# Trying Mutations One Round at a Time on a Nanobody for a DUF302 Domain

An aspartate in the target's last helix is the most distinctive residue of this site: in the starting model, it receives several hydrogen bonds from the nanobody's second binding loop. Around it lie greasy and polar helix residues, the target's C-terminal tail, and an exposed strand near its N-terminus. The target is a DUF302 domain-containing protein from Bacillaceae. Structures and binding outcomes alike were computed from predicted interfaces, and none has been measured.

Target sequence: MQFHYTVISPYAMEETLQKTEAALQEDGFGVLWRFDVAEKLQSKGLPFSHELQILEVCNPEEAHRVLAHNMMASYFLPCKIAVYTEREQVHIGMVKPTALISMLDTDELKQFAEDVERRIALAIDKVVQ

Starting nanobody sequence: QVQLVESGGGLVQAGGSLRLSCAASGFTSDINQMAWYRQAPGKEREWVAAIQGYSGSTKYADSVKGRFTISRDNAKNTVYLQMNSLKPEDTAVYYCYVVSDLEYWGQGTQVTVSA

Modelled complex:
């Protein structure tokens, strides 16, 4: 099972982050927090040659809807989008919302997860537009 | 087994055209992105163009914008690069690149543009 949506950005890391955040906000997903994983690991003396930032993103109405159906959805919230370098390429990736919802074994949220996934994937695609 | 088969490379005079093809087979997962990269002798591999599997949107490197067109035939799982108004600076090995469950590279096809 392909659990992720991943694309390659033609831009350097910081420009990719800025474009990704802008595209998500345009489509109603607020970026709650950026976590610079590489900086954190290096500050602890751990070698890490990649750049990696995790964006935590949220649409409050969508979060409210899934939590109203199943509180275990909180294990997957907020959505995370990773932006990282590997083999000199900048990646933008996320776990598919449809893959996460399938773990809750509920048909009630399937169409909703497909709609959320479509919107985030289209926002990510705008970075490479 | 996943395979990427590039074709359409060759020798062409400046101002000419070539059409590269990359046939993708053996994929059981969604294809997120298909792209072309190139590598000239002694230089790093560089991104040329991409097409998004989900939206179909396209993006080009500034050096090729207006001259190259990336397109995809979803029924054949094939990506194309139409290269027009070729310059000697476009001489390189062109690589097909696919992002799906994993990242896959083709073996490359040589494009040589003579003055």
């Amino acid at each position: 099972m392909q659990f992720h949506y991943t694309v390659i950005s033609p831009y350097a890391m910081e420009e990719t982050l800025q474009k990704t955040e802008a595209a998500l906000q345009e489509d109603g997903f607020g970026v709650l927090w950026r976590f610079d994983v590489a900086e954190k690991l290096q500050s602890k003396g751990l070698p890490f040659s990649h750049e990696l930032q995790i964006l935590e993103v949220c649409n409050p109405e969508e979060a409210h809807r899934v939590l109203a159906h199943n509180m275990m959805a909180s294990y997957f919230l907020p959505c995370k989008i990773a932006v990282y370098t590997e083999r000199e390429q900048v990646h933008i990736g996320m776990v598919k919302p449809t893959a996460l919802i399938s773990m809750l074994d509920t048909d009630e949220l399937k169409q909703f997860a497909e709609d959320v996934e479509r919107r985030i994937a289209l926002a990510i695609d705008k970075v490479v537009q | 087994q996943v395979q990427l088969v590039e074709s359409g490379g060759g020798l062409v005079q400046a101002g000419g055209s070539l059409r590269l093809s990359c046939a993708a087979s053996g994929f059981t997962s969604d294809i997120n992105q298909m792209a072309w990269y190139r590598q000239a002798p002694g230089k790093e591999r560089e991104w040329v163009a991409a097409i998004q599997g989900y939206s179909g949107s396209t993006k080009y490197a500034d050096s090729v914008k207006g001259r190259f067109t990336i397109s995809r035939d979803n029924a054949k799982n094939t990506v194309y690069l139409q290269m027009n108004s070729l310059k000697p600076e476009d001489t390189a090995v062109y690589y097909c690149y696919v992002v799906s469950d994993l990242e896959y590279w083709g073996q490359g096809t040589q494009v040589t543009v003579s003055a």

Residues are numbered sequentially along each chain. The aspartate is the target's D125. In the starting model, the binder's CDR2 reached it through Q52 and S55, while Y54 lay over the target's Y5, R118, A121 and L122. CDR1 followed the target strand through N32 and Q33, and CDR3 met Q2, H4, T6, I8 and R87. Each candidate below was compared with the running best, which at first was this starting design.

Candidate 1 carried the mutations Y54G, S57R and V99A. It was predicted to bind far more weakly, so the starting design remained the running best. Y54 had covered Y5 and the helix residues R118, A121 and L122, S57 had touched Q129, and V99 had rested on T6. The model gave no reliable placement for the variant, so its new contacts cannot be read. Glycine has no side chain to replace the tyrosine ring, which may have contributed, but the three mutations cannot be separated.

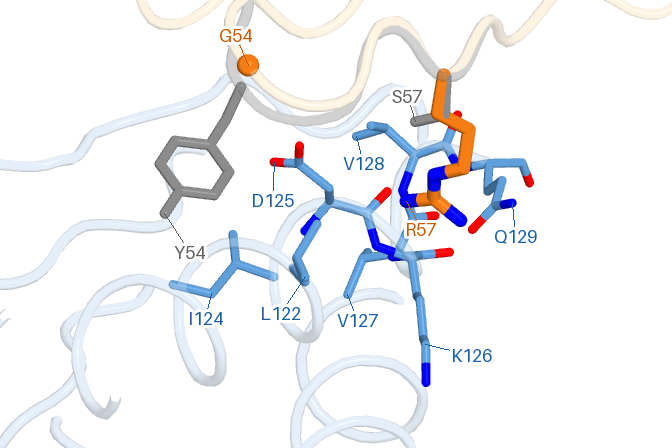
Y54G and S57R near target residues L122, D125, V128 and Q129, with the old side chains gray, the new ones orange and the target's residues blue. Only one of the repeated predictions is pictured each time, with dashes for its possible hydrogen bonds; the description keeps to bonds found in a majority of the models.

Candidate 2 had a single mutation in CDR3, S100P. It came out far behind in the prediction, and the starting design was kept. The backbone of S100 had hydrogen-bonded to the target's Q2; with proline, the binder's position became too uncertain to interpret. Proline stiffens the chain and lacks the backbone N–H of other residues, which probably unsettled this loop.

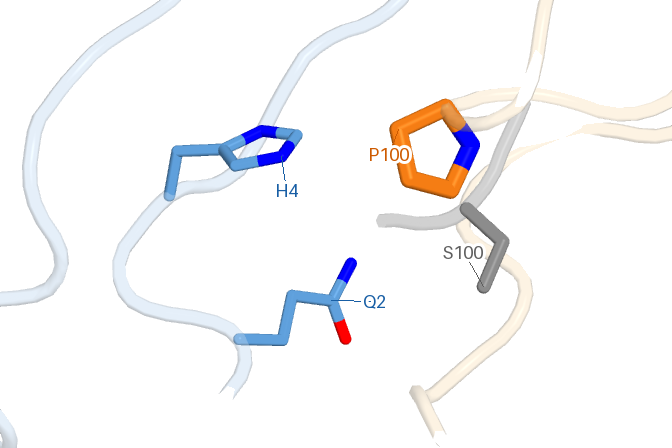
S100P beside target residues Q2 and H4.

Candidate 3 combined S57A and K59D in CDR2 with Y97M in CDR3. It was predicted to improve binding plainly, and it became the running best. A57 made only slight contact with V128 and Q129. D59 kept the hydrogen bond to Y11 and the packing on V128 and Q129, but lost the lysine side chain's bond to the backbone of Q129. M97 still packed on I8, now joined there by V99 and E103, and E103 no longer sat close to the like-charged E86. The fuller cover over greasy I8 may have helped, though the gain belongs to the trio and not to any one member.

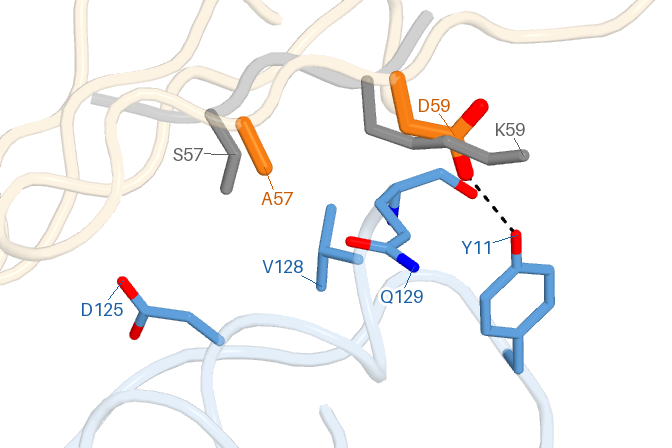
K59D and S57A near target residues Y11, D125, V128 and Q129.

Candidate 4 changed CDR1 of the new running best with N32E. The mutation was predicted to impair binding severely and was not carried forward. N32 had packed on Y5 and T6, its side chain hydrogen-bonding to the backbone of T6. No dependable pose emerged with glutamate. A longer, negatively charged side chain is probably a poor stand-in for the compact, neutral amide here.

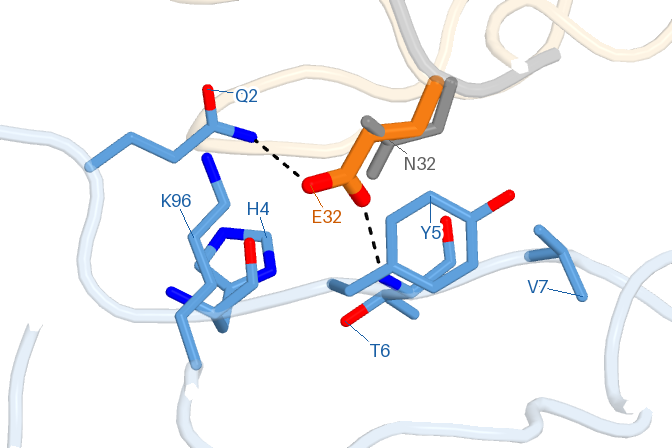
N32E near target residues Y5, T6 and K96.

Candidate 5 brought together A50M, S100T and D101S. It was predicted to bind more weakly, by a plain margin, so candidate 3 stayed the running best. M50 gained packing on P10, and S101 kept the contacts of D101 with Q2 and H4. T100, however, lost the backbone hydrogen bond to Q2 and made only light contact there. Nearby, D30 lost both its backbone bond to Q2 and its salt bridge with K96, while S29 gained a hydrogen bond to Q2. The lost polar contacts probably outweighed the added packing, but no single mutation can be blamed.

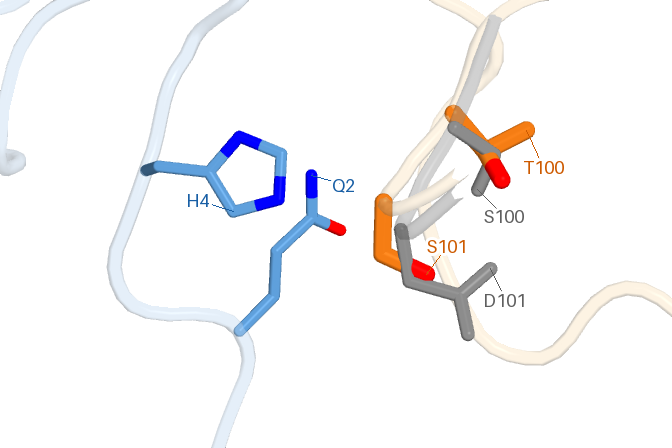
D101S and S100T beside target residues Q2 and H4.

Candidate 6 tested D101Y alone. It came out far behind in the prediction, leaving the running best unchanged. Yet Y101 kept the packing on Q2 and the backbone bond to H4, and added a backbone bond to Q2 and packing on F3. A57 also packed on Q129. These contacts do not explain so large a drop; the bulk of tyrosine in place of a small acid may have carried a cost they do not show.

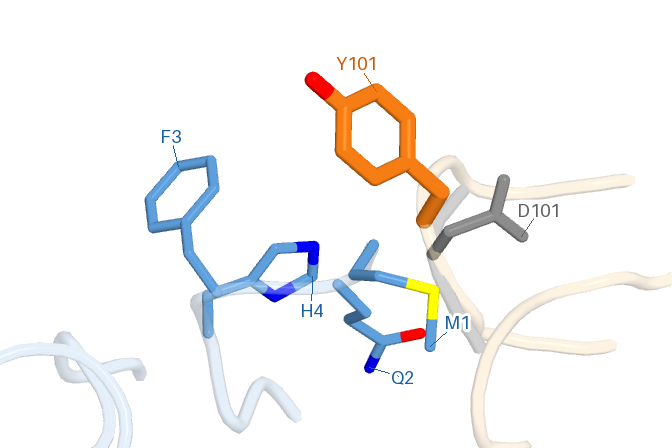
D101Y near target residues Q2, F3 and H4.

Candidate 7 joined Q33I, A50Y and Y54D. Binding was predicted to be greatly diminished, and the running best held. There, the side chain of Q33 bonded to the backbone of I8, A50 lightly touched V128, and Y54 had added a backbone hydrogen bond to D125 to its broad packing. The variant had no trustworthy pose. Isoleucine cannot make the glutamine's side-chain hydrogen bond, and an aspartate at 54 would probably be unwelcome near the like-charged D125, but their shares remain unknown.

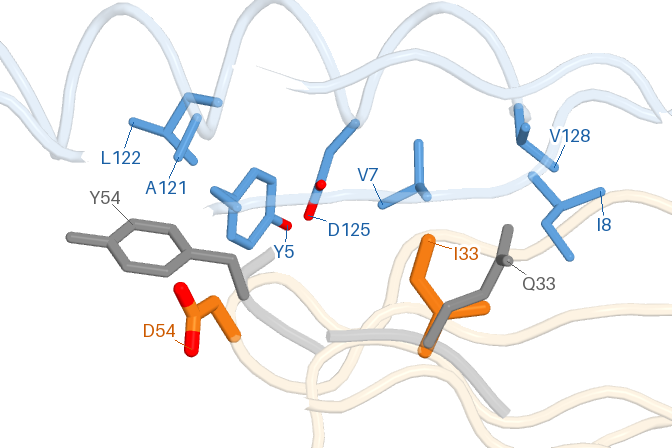
Y54D and Q33I near target residues Y5, I8, L122 and D125.

Candidate 8 paired Q33I with S29F and V99Y. It, too, was predicted to bind far more weakly, and was set aside. S29 had packed on Q2, Q33 on V7 and I8, and V99 on T6 and I8; none of these contacts could be followed into the variant, whose placement was unreliable. Losing the polar end of Q33 may again have mattered, as may the added bulk of two aromatic rings, but the combination leaves this open.

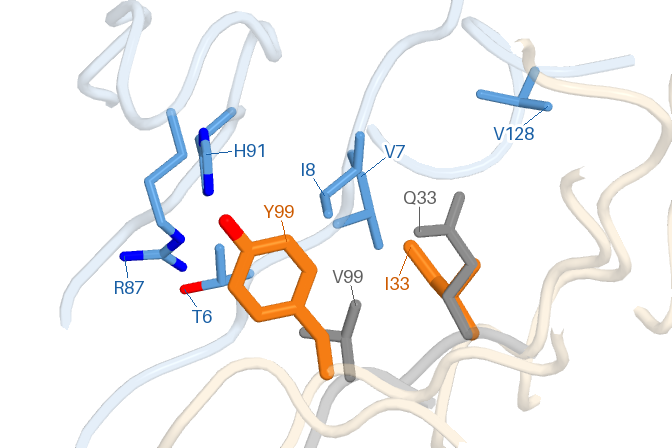
Q33I and V99Y near target residues T6, V7, I8 and H91.

Candidate 9 was Y54H on its own. Despite the modest look of the change, it was predicted to impair binding severely, and the running best stayed put. H54 still packed on Y5, R118, A121 and L122, but the backbone bond to D125 was gone. Histidine's smaller, more polar ring probably fills this greasy patch less well than tyrosine's.

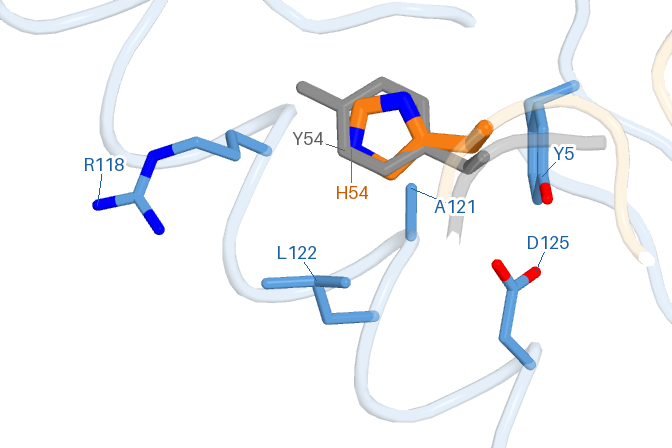
Y54H near target residues Y5, R118, A121, L122 and D125.

Candidate 10 placed a charge in CDR2 with A57E. It came out behind in the prediction, plainly though not drastically, so alanine was retained. E57 packed on Q129, where A57 had made only glancing contact with V128 and Q129. More contact did not mean a better prediction: a long, charged side chain probably gains little from neutral Q129.

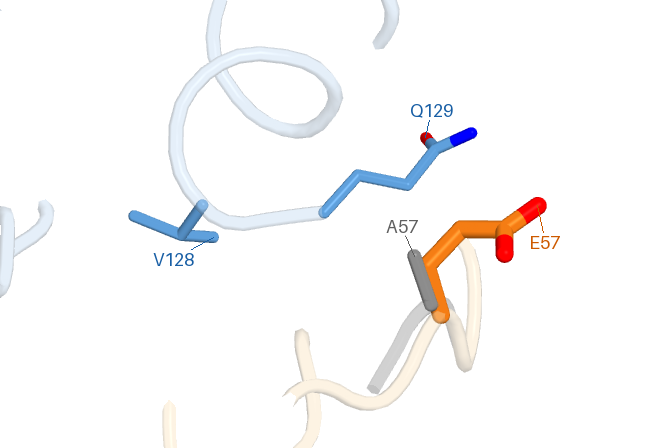
A57E beside target residues V128 and Q129.

Candidate 11 returned to position 54 with Y54N. Binding was predicted to be far weaker, and the running best did not change. N54 formed a hydrogen bond to Y5, but the tyrosine's packing on Y5, R118, A121 and L122 was lost, along with the backbone bond to D125. One polar contact probably could not replace a large aromatic surface.

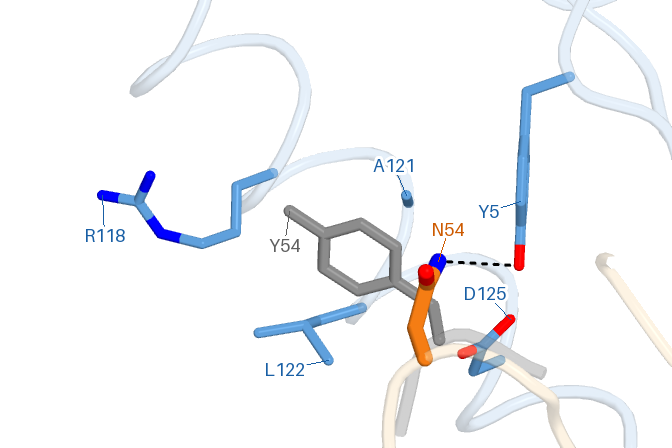
Y54N near target residues Y5, R118, A121, L122 and D125.

Candidate 12 combined Y54L, M97A and D101V. It was predicted to diminish binding greatly and was dropped. L54 still packed on Y5, A121 and L122, but not on R118, and the backbone bond to D125 disappeared. A97 had no lasting contact with the target, whereas V101 kept the contacts of D101. Leucine is greasy but lacks an aromatic ring, and alanine is too short to replace methionine's reach; either could have contributed.

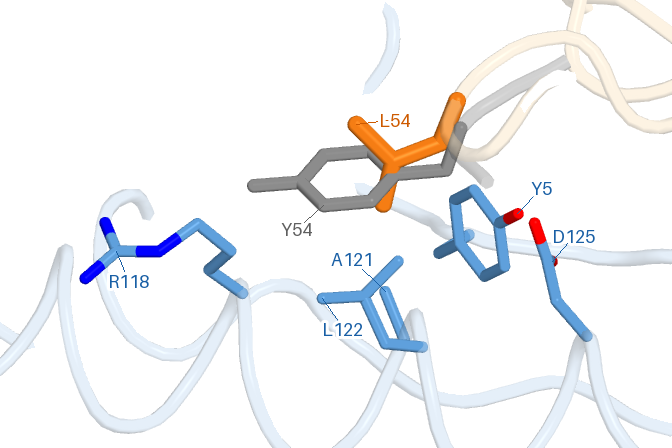
Y54L near target residues Y5, R118, A121, L122 and D125.

Candidate 13 introduced S55R. It came out far behind in the prediction, and the running best survived. S55 had met D125 through both its backbone and its side chain. Arginine's positive charge might seem suited to an aspartate, yet no dependable pose was found. Its size is the likelier problem where a small serine had fitted closely.

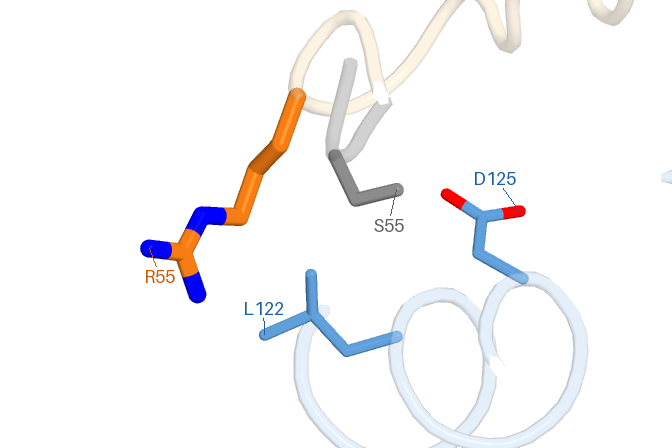
S55R beside target residues L122 and D125.

Candidate 14 altered three loops at once with N32W, S55P and S100L. It was predicted to bind far more weakly, so it was not kept. The mutations replaced N32, bonded to the backbone of T6; S55, bonded to D125; and S100, whose backbone met Q2. The resulting pose was too uncertain to compare. Neither tryptophan nor proline can reproduce the side-chain hydrogen bond it replaced, a plausible but unseparated cause.

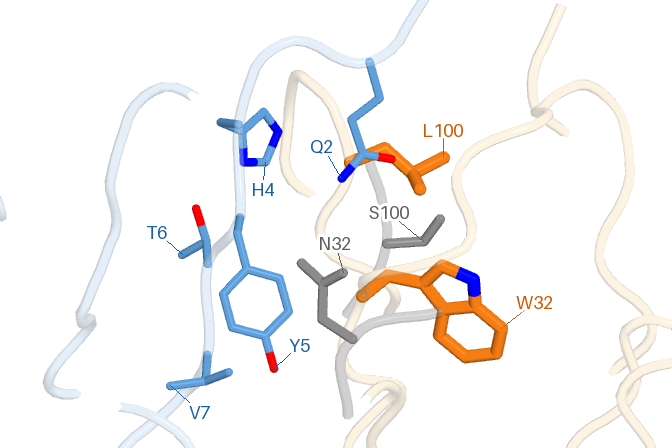
N32W and S100L near target residues Q2, H4, Y5 and T6.

Candidate 15 trimmed position 57 further with A57G. It was predicted to bind more tightly, by a plain margin, and became the running best. G57 itself only grazed Q129, but neighboring S55 gained a hydrogen bond to that residue. Removing the last side-chain carbon may have given the loop room to make this contact.

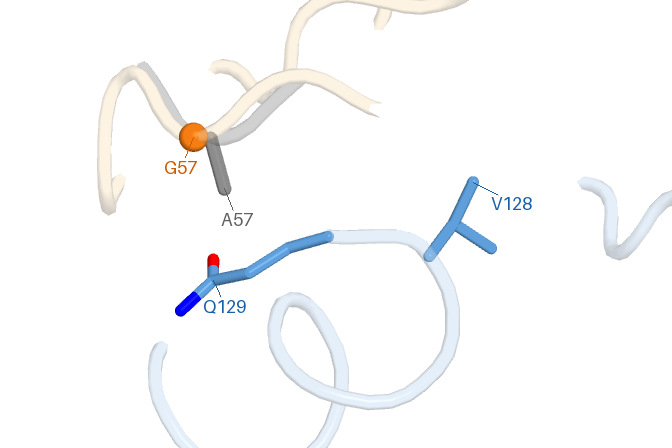
A57G beside target residues V128 and Q129.

That last candidate was the overall best, predicted to bind far better than the starting design, from which it differs by S57G, K59D and Y97M.

Final nanobody sequence: QVQLVESGGGLVQAGGSLRLSCAASGFTSDINQMAWYRQAPGKEREWVAAIQGYSGGTDYADSVKGRFTISRDNAKNTVYLQMNSLKPEDTAVYYCMVVSDLEYWGQGTQVTVSA

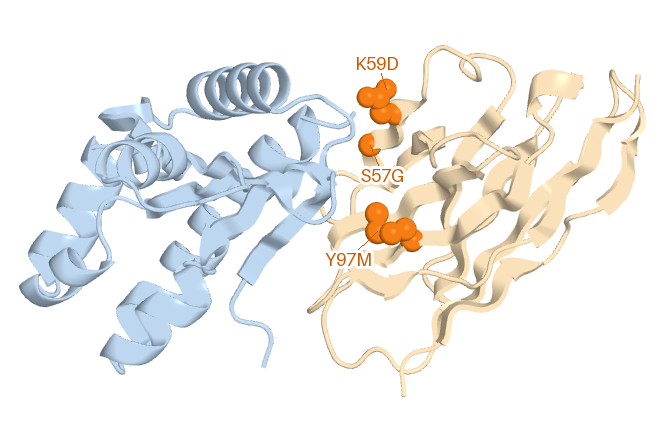
The whole final complex, with the target pale blue, the binder pale orange and the side chains that differ from the start shown as orange spheres.

What does this target want from a binder? The predictions favor a large aromatic side chain at 54, over Y5 and the helix: tyrosine outperformed histidine and asparagine when each was tested alone, and glycine, aspartate and leucine fared no better within combinations. Beside it, a small serine at 55 suits D125; arginine alone was strongly disfavored, as was a set containing proline. At 57, near Q129, small is better: glycine was predicted to beat alanine, and alanine to beat glutamate.

In CDR1, they favor a compact amide at 32, which reaches the backbone of T6, over glutamate and probably over tryptophan. Glutamine at 33 pairs with the backbone of I8, and isoleucine appeared only in failing combinations. In CDR3, proline at 100 and tyrosine at 101 are best avoided; serine and aspartate there keep the backbone contacts with Q2 and H4. Aspartate at 59 and methionine at 97, facing Y11 and I8, belong to the best design, but their separate merits were never tested. Finally, added contact alone is a poor guide: D101Y and A57E both gained some and were still predicted to bind more weakly.